A tryptophan, the only one in the chain, sat among the hydrophobic side chains and arginines of a largely helical site on the target, the His-Xaa-Ser system protein HxsD from Bradyrhizobium. The binder was a helical minibinder of 91 residues. All structures and outcomes described here were predicted by a model, and none came from experiment.

Target sequence: MSIGVSGRPAPESDCANQLIEIDTTLHPVSAVQRTCYAVAGMAVFEISREADCLSLRVTPREGQRLDDVLDRLKTSLIDFTLREEIEARTQGLRELIWQTAFAEVRGRGL

Starting binder sequence: SLKEEKEKKQAKAMLKLIVELFNADNVPVSDLYKVEKQLKELAEGIKKGDLKKQAKAAYEIIDIYLKYQEDKKIKKRAKELKKIAKEIINN

Predicted structure:
Amino acid sequence: MSIGVSGRPAPESDCANQLIEIDTTLHPVSAVQRTCYAVAGMAVFEISREADCLSLRVTPREGQRLDDVLDRLKTSLIDFTLREEIEARTQGLRELIWQTAFAEVRGRGL
Amino acid sequence: SLKEEKEKKQAKAMLKLIVELFNADNVPVSDLYKVEKQLKELAEGIKKGDLKKQAKAAYEIIDIYLKYQEDKKIKKRAKELKKIAKEIINN
Repeated sequence: MSIGVSGRPAPESDCANQLIEIDTTLHPVSAVQRTCYAVAGMAVFEISREADCLSLRVTPREGQRLDDVLDRLKTSLIDFTLREEIEARTQGLRELIWQTAFAEVRGRGL
Repeated sequence: SLKEEKEKKQAKAMLKLIVELFNADNVPVSDLYKVEKQLKELAEGIKKGDLKKQAKAAYEIIDIYLKYQEDKKIKKRAKELKKIAKEIINN
């Protein structure tokens, strides 16, 4: 008895790829790229730009369920979007620390 | 002077640690929000010349870093920096 996709090509995986449109005003292209890289073990991704959106075609690898891939992708996309927001908000703070470490002049007594 | 050179080395170590936190894949976003909060406190302490505020913020950032760092040599250096920060807090 065969139990789905394990050990052979499954018709469902061939028929079950999904096209997703991602709003790049909410999710930067870099966050999408990092997400695809992080999830690459579960699926093959094809990325194309469609006007103001990023189109992502998701093809699960053998043994992977499309729903599981999509759940992981959505969670990872939120995660990387938030990381990039924090990275951007803190860039100026890191620059200040750098300048302090290498500039020996403080306004005290000068 | 040796004091100025040591302080410069400590500041560089702290900066490298912060960069590594944001580049690490294994640090959860919830802890990155905590790091952001402490970076704001660190920057405020720098602007005001408040060494205790700077040390408190650095201590918390190092504490988060140590949760996810696995290299024993790097951890030892981070623990040394944390100890220095604690000494400043307590004086």

Each step made one or more substitutions in the running best, which at first was the starting binder.

Step 1 was P28->V, and against the running best it likely lost on binding. Proline and valine alike only grazed target R83 from the loop before the binder's second helix. Elsewhere, binder D25 gained a salt bridge to target R34, while binder E4 came near the like charge of target E104. That repulsion, or the loss of proline's stiffness, may have been the cost. Proline stayed.

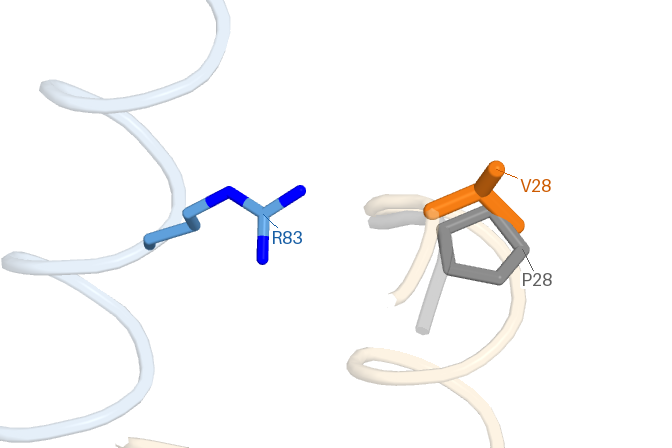
P28->V beside target R83, with the old side chain in gray, the new one in orange and target residues in blue. Dashes in these pictures mark polar contacts in a single prediction; a bond that most other predictions lack is treated as absent in the text.

Step 2 introduced Y33->I, and the target was predicted to find this binder a looser partner. The tyrosine, on the second helix, had rested against target I86. The variant could not be placed with confidence, so its contacts were unknown. A shorter, branched side chain may have covered I86 less well than the ring, and tyrosine was retained.

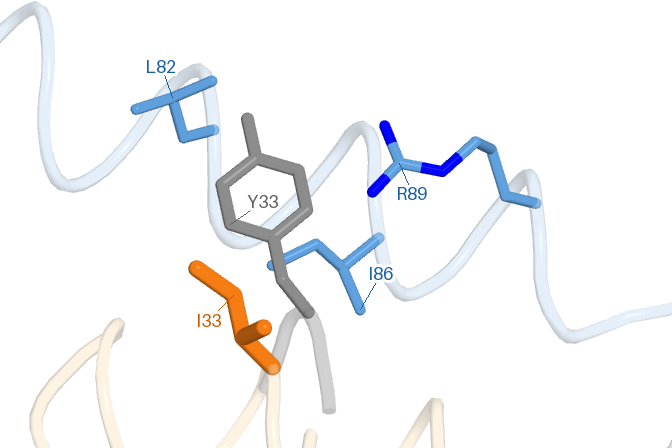
Y33->I with target L82, I86 and R89.

With I46->T in place at step 3, the binder was predicted to underperform the running best by a wide margin. The isoleucine, far along the second helix, had packed against target I97 and T100, and the threonine variant had no reliable pose. Threonine keeps the branching but is smaller and carries a hydroxyl, which probably suited this hydrophobic patch poorly. It was dropped.

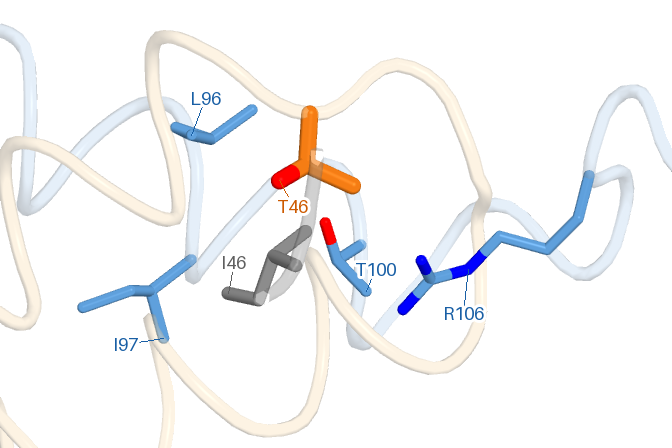
I46->T laid onto the earlier design's pose, with target L96, I97, T100 and R106.

At step 4, L32->W seemed to enhance predicted affinity. On the second helix, leucine had met target R83, whereas tryptophan covered both R83 and I86. A broad indole can lie along an arginine and still reach a neighboring hydrophobic side chain, which may explain the gain.

The pose also shifted, so the benefit need not have been wholly local. Binder L15 left target W98 for T100 and A101, and binder K12 reached A101 too. Binder I18 lost target R94, and binder F22 lost target I86. This variant became the running best.

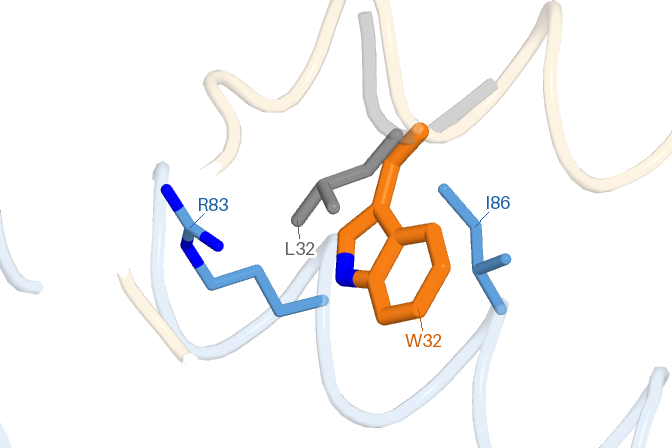
L32->W with target R83 and I86.

In the variant of step 5, carrying D25->E and L66->K, predicted recognition of the target was improved over the running best. In the binder's loop, D25 had formed a salt bridge with target R34 and a backbone hydrogen bond with R83, but it had also sat near the negative charge of target E87. E25 merely brushed R83. Position 66, on the third helix, had no lasting contact with the target as either residue.

Relief of the repulsion may have helped, but the contacts gave no clear explanation, and neither substitution could be credited alone. Both were carried forward.

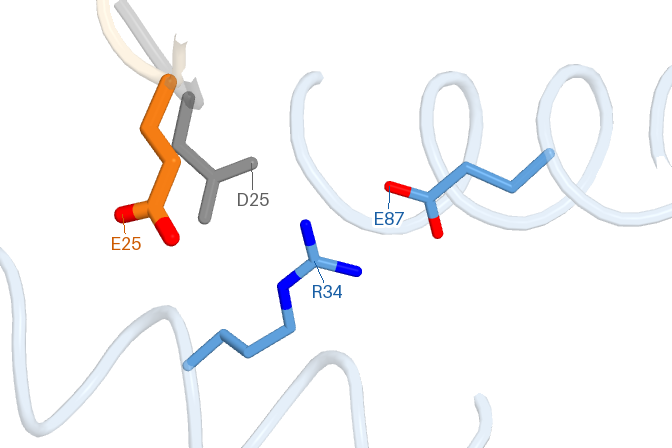
D25->E with target R34 and E87.

Step 6 paired E36->S with K47->I, and against the running best the pair likely lost on binding. Binder E36, midway along the second helix, had packed against target I86 and T90 and formed a salt bridge with R89. Serine hardly reached I86 and T90, and the bridge was gone. Binder position 47 lay against target L96 both before and after.

Elsewhere, binder E25 picked up a salt bridge with target R34, and binder L39 met target R94. The missing glutamate was the more plausible cause of the decline, though the pairing left that open. Neither substitution was kept.

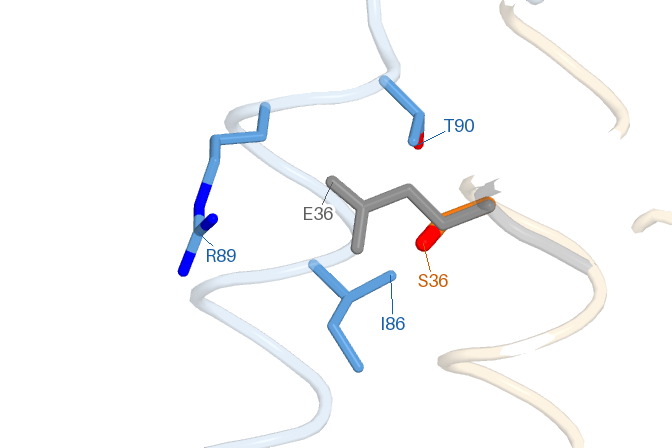
E36->S with target I86, R89 and T90.

Once L15->F was built in at step 7, the target was expected to find the binder a tighter partner. From the first helix, both side chains packed against target I97, T100 and A101. The larger ring presumably filled that same surface more completely, with the small alanine leaving it room. The salt bridge from binder E25 to target R34 appeared here as well and may have contributed. The phenylalanine variant became the running best.

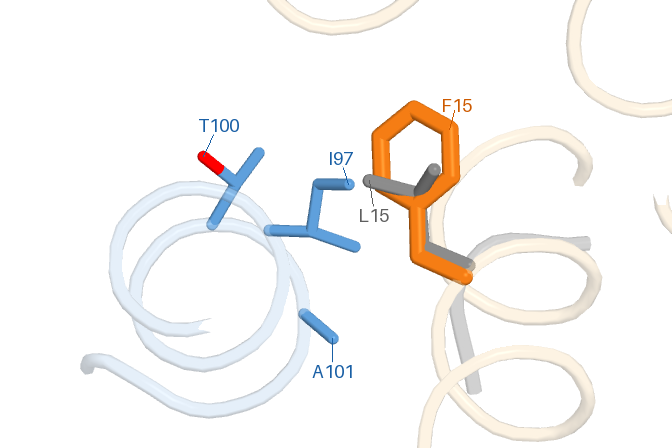
L15->F with target I97, T100 and A101.

With V29->F and E36->D in place at step 8, the binder fell far short of the running best in the prediction. Binder V29, at the start of the second helix, had nestled against target D79, L82 and R83, while binder E36 had held target I86, T90 and R89. No trustworthy arrangement emerged for the variant. Phenylalanine may have crowded the valine's niche, and aspartate may have been too short to do the glutamate's work. The two effects could not be separated, and both were discarded.

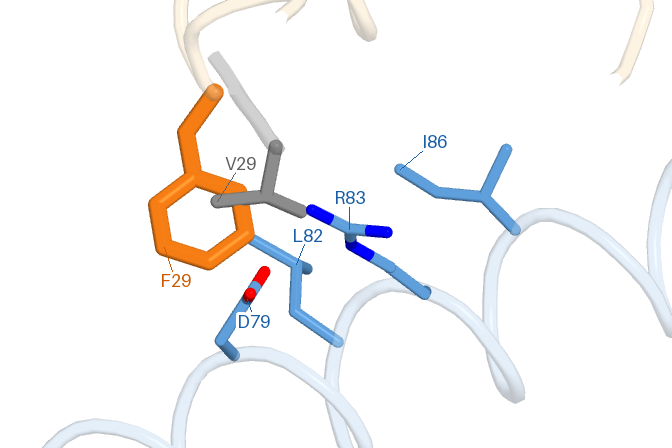
V29->F with target D79, L82, R83 and I86.

At step 9, E25->Q seemed to diminish affinity in the model. The loop glutamate had by now been forming a salt bridge with target R34, whereas glutamine only skimmed target R83. The two side chains are almost the same size, so the result pointed to the negative charge as the useful feature. Glutamate remained.

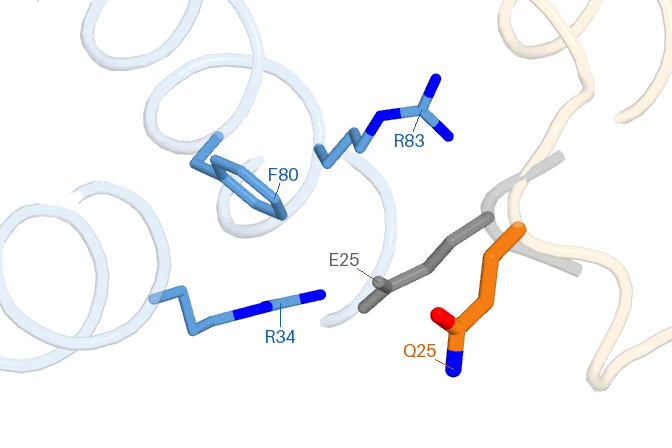
E25->Q with target R34, F80 and R83.

In the step 10 variant, with E36->D and K40->R, computed recognition of the target was far poorer than in the running best. Binder K40, a turn beyond E36, had only lightly touched target L93. The variant's placement was too uncertain to read contacts from. Both substitutions preserved charge, so geometry was the likelier problem. E36->D had now appeared in two large declines, which cast suspicion on its shorter reach toward target R89, although it had not been tried alone. The pair was set aside.

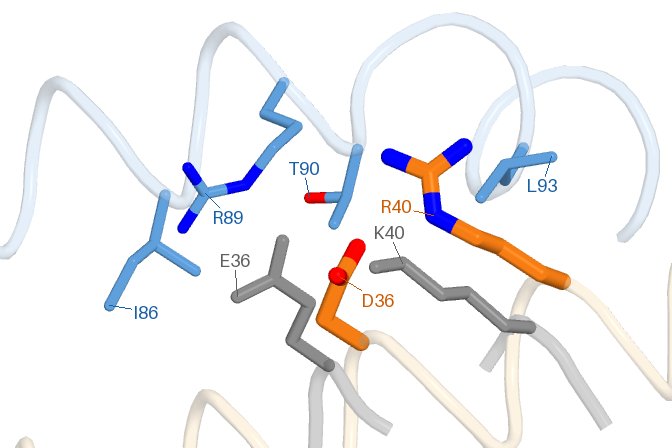
E36->D and K40->R with target I86, R89, T90 and L93.

Step 11 was K40->E, and against the running best it likely lost heavily on binding. Glutamate, like lysine, made only glancing contact with target L93, which did not explain so large a drop. Farther away, binder F22 and I46 both lost their packing against target I97. The charge reversal, a turn from binder E36, may have disturbed how the helix sat on the target. Lysine was kept.

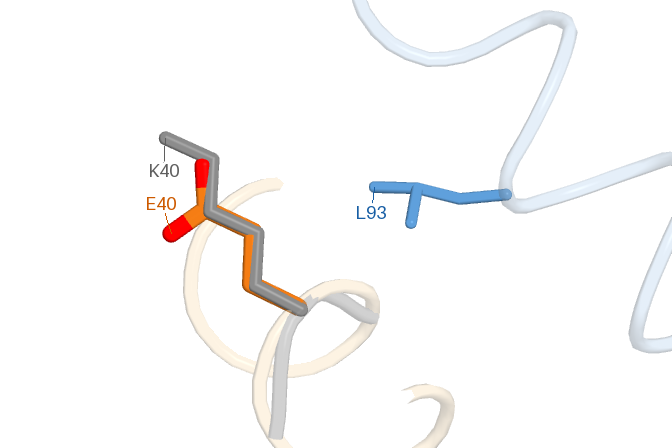
K40->E with target L93.

Given A24->E at step 12, the target was predicted to find the binder an essentially unchanged partner. Alanine and glutamate both just skirted target R83 from the loop. The added charge formed no salt bridge, consistent with a side chain at the margin of the interface. The running best kept its alanine.

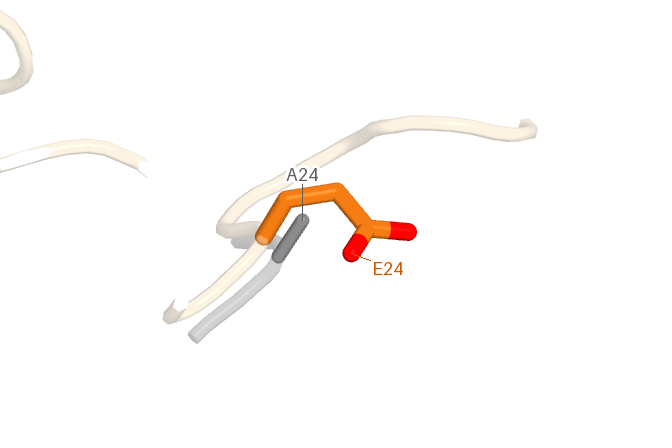
A24->E, with no target residue near enough to be drawn.

With E36->V in place at step 13, the binder was computed to underperform the running best severely. No dependable pose was found. This substitution isolated position 36: valine is hydrophobic, but it is short, less comfortable in a helix and unable to pair with target R89. Together with the serine and aspartate variants, it suggested that the position needed both length, to lie across target I86 and T90, and an acidic tip. Glutamate stayed.

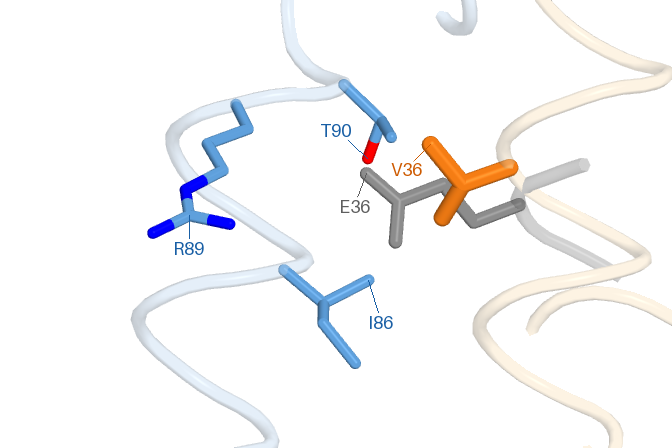
E36->V with target I86, R89 and T90.

At step 14, A24->N seemed to diminish modelled affinity. Alanine's faint touch on target R83 gave way to no consistent contact at all. That small change hardly accounted for the result, especially as glutamate had been tolerated here. Asparagine may have favored a different loop shape, and it was not adopted.

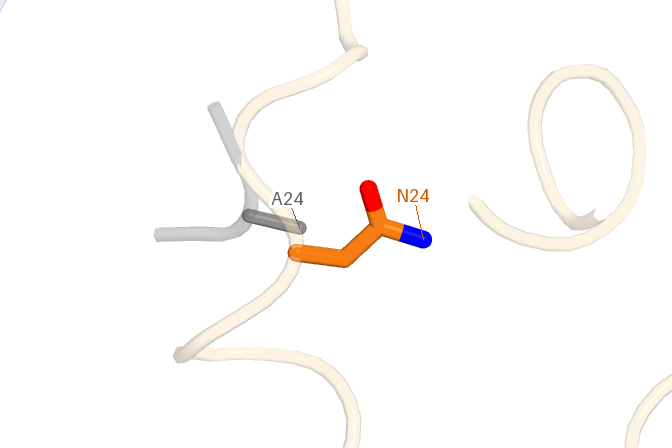
A24->N, with no target residue within drawing range.

In the variant of step 15, bearing V19->A and Y33->W, predicted recognition of the target was much poorer than in the running best. Binder V19, on the first helix, had packed against target I97, W98 and F102, and binder Y33 against target I86. The model could not settle confidently on a complex. Alanine may have left a gap in the hydrophobic cluster, and tryptophan may have fitted badly next to binder W32. The blame could not be divided, and neither was carried forward.

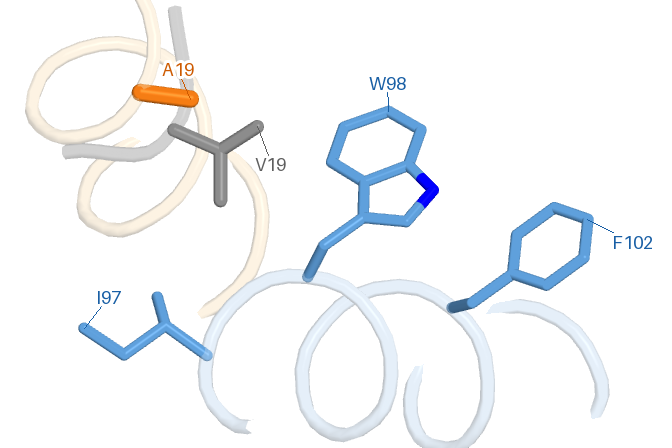
V19->A with target I97, W98 and F102.

Step 16 was E25->K, and against the running best it likely lost on binding. The salt bridge to target R34 disappeared, and lysine found no stable partner on the target. Binder F22 also lost contact with target I97. As with glutamine, removing the acid from a loop facing arginines appeared to be the cost, so glutamate was retained.

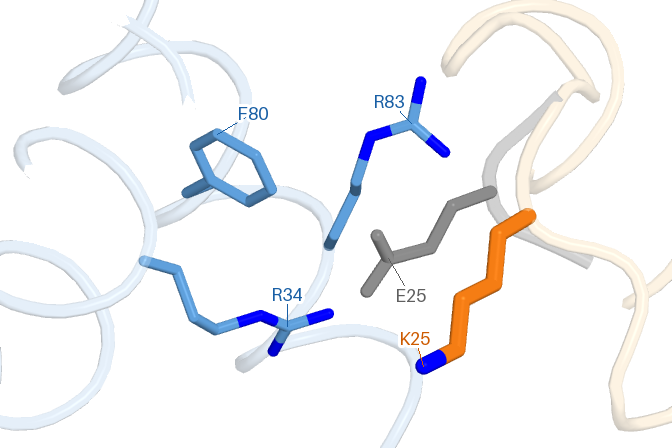
E25->K with target R34, F80 and R83.

With K16->E and E25->K engineered in at step 17, the target was expected to find the binder a far looser partner. Binder K16, on the first helix, had lain against target A101 and F102, but glutamate kept only F102. K25 made a backbone hydrogen bond to target R83 in place of the salt bridge to R34, and binder E36 lost its packing on target I86.

The drop exceeded that for E25->K alone, implying that K16->E added harm, at least in this combination. Lysine's longer hydrocarbon stem may have suited the patch better. Neither substitution was kept.

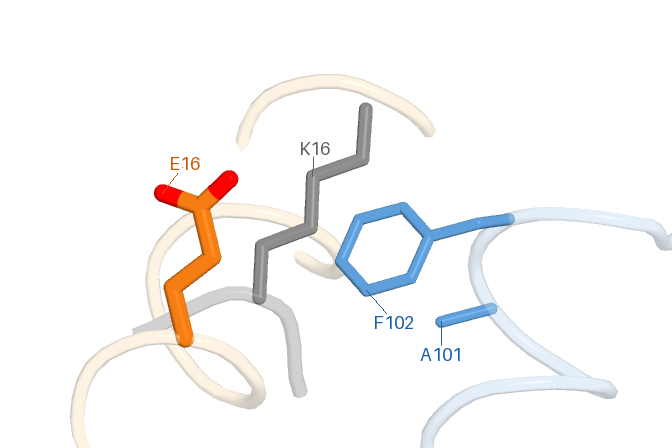
K16->E with target A101 and F102.

The best design overall was the one from step 7, which carried L15->F, D25->E, L32->W and L66->K. It was predicted to bind far better than the starting binder, and its interface was modelled with confidence.

Final binder sequence: SLKEEKEKKQAKAMFKLIVELFNAENVPVSDWYKVEKQLKELAEGIKKGDLKKQAKAAYEIIDIYKKYQEDKKIKKRAKELKKIAKEIINN

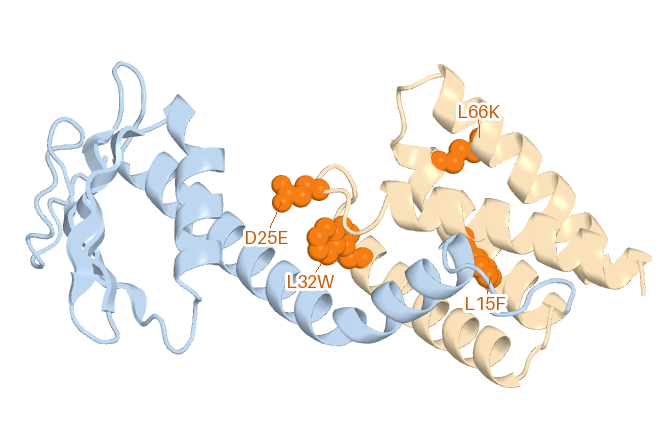
The whole final complex, with the target in pale blue, the binder in pale orange and the side chains that differ from the start as orange spheres.

For this target, the predictions favored thorough hydrophobic coverage of the stretch from L93 to F102. Binder F15, V19, F22, L42 and I46 converged on target I97, while binder L39 covered target L93 and the stems of binder K16 and K47 lay along the edges. An aromatic ring was preferred to leucine at position 15, and isoleucine to the smaller, polar threonine at 46.

Toward the other end of the site, they favored a broad ring at binder position 32 over target R83 and I86, tyrosine at 33 and probably a compact side chain at 29, with the backbone of binder V27 hydrogen bonding to target R83. They also favored glutamates at binder position 36, reaching target R89, and at 25, facing target R34. The changes to avoid were shortening or neutralizing E36, removing the negative charge at 25, and making K40, or probably K16, acidic. Even the lightly contacting P28 and A24 were not free to vary, and extra bulk was predicted to pay off only at positions 15 and 32.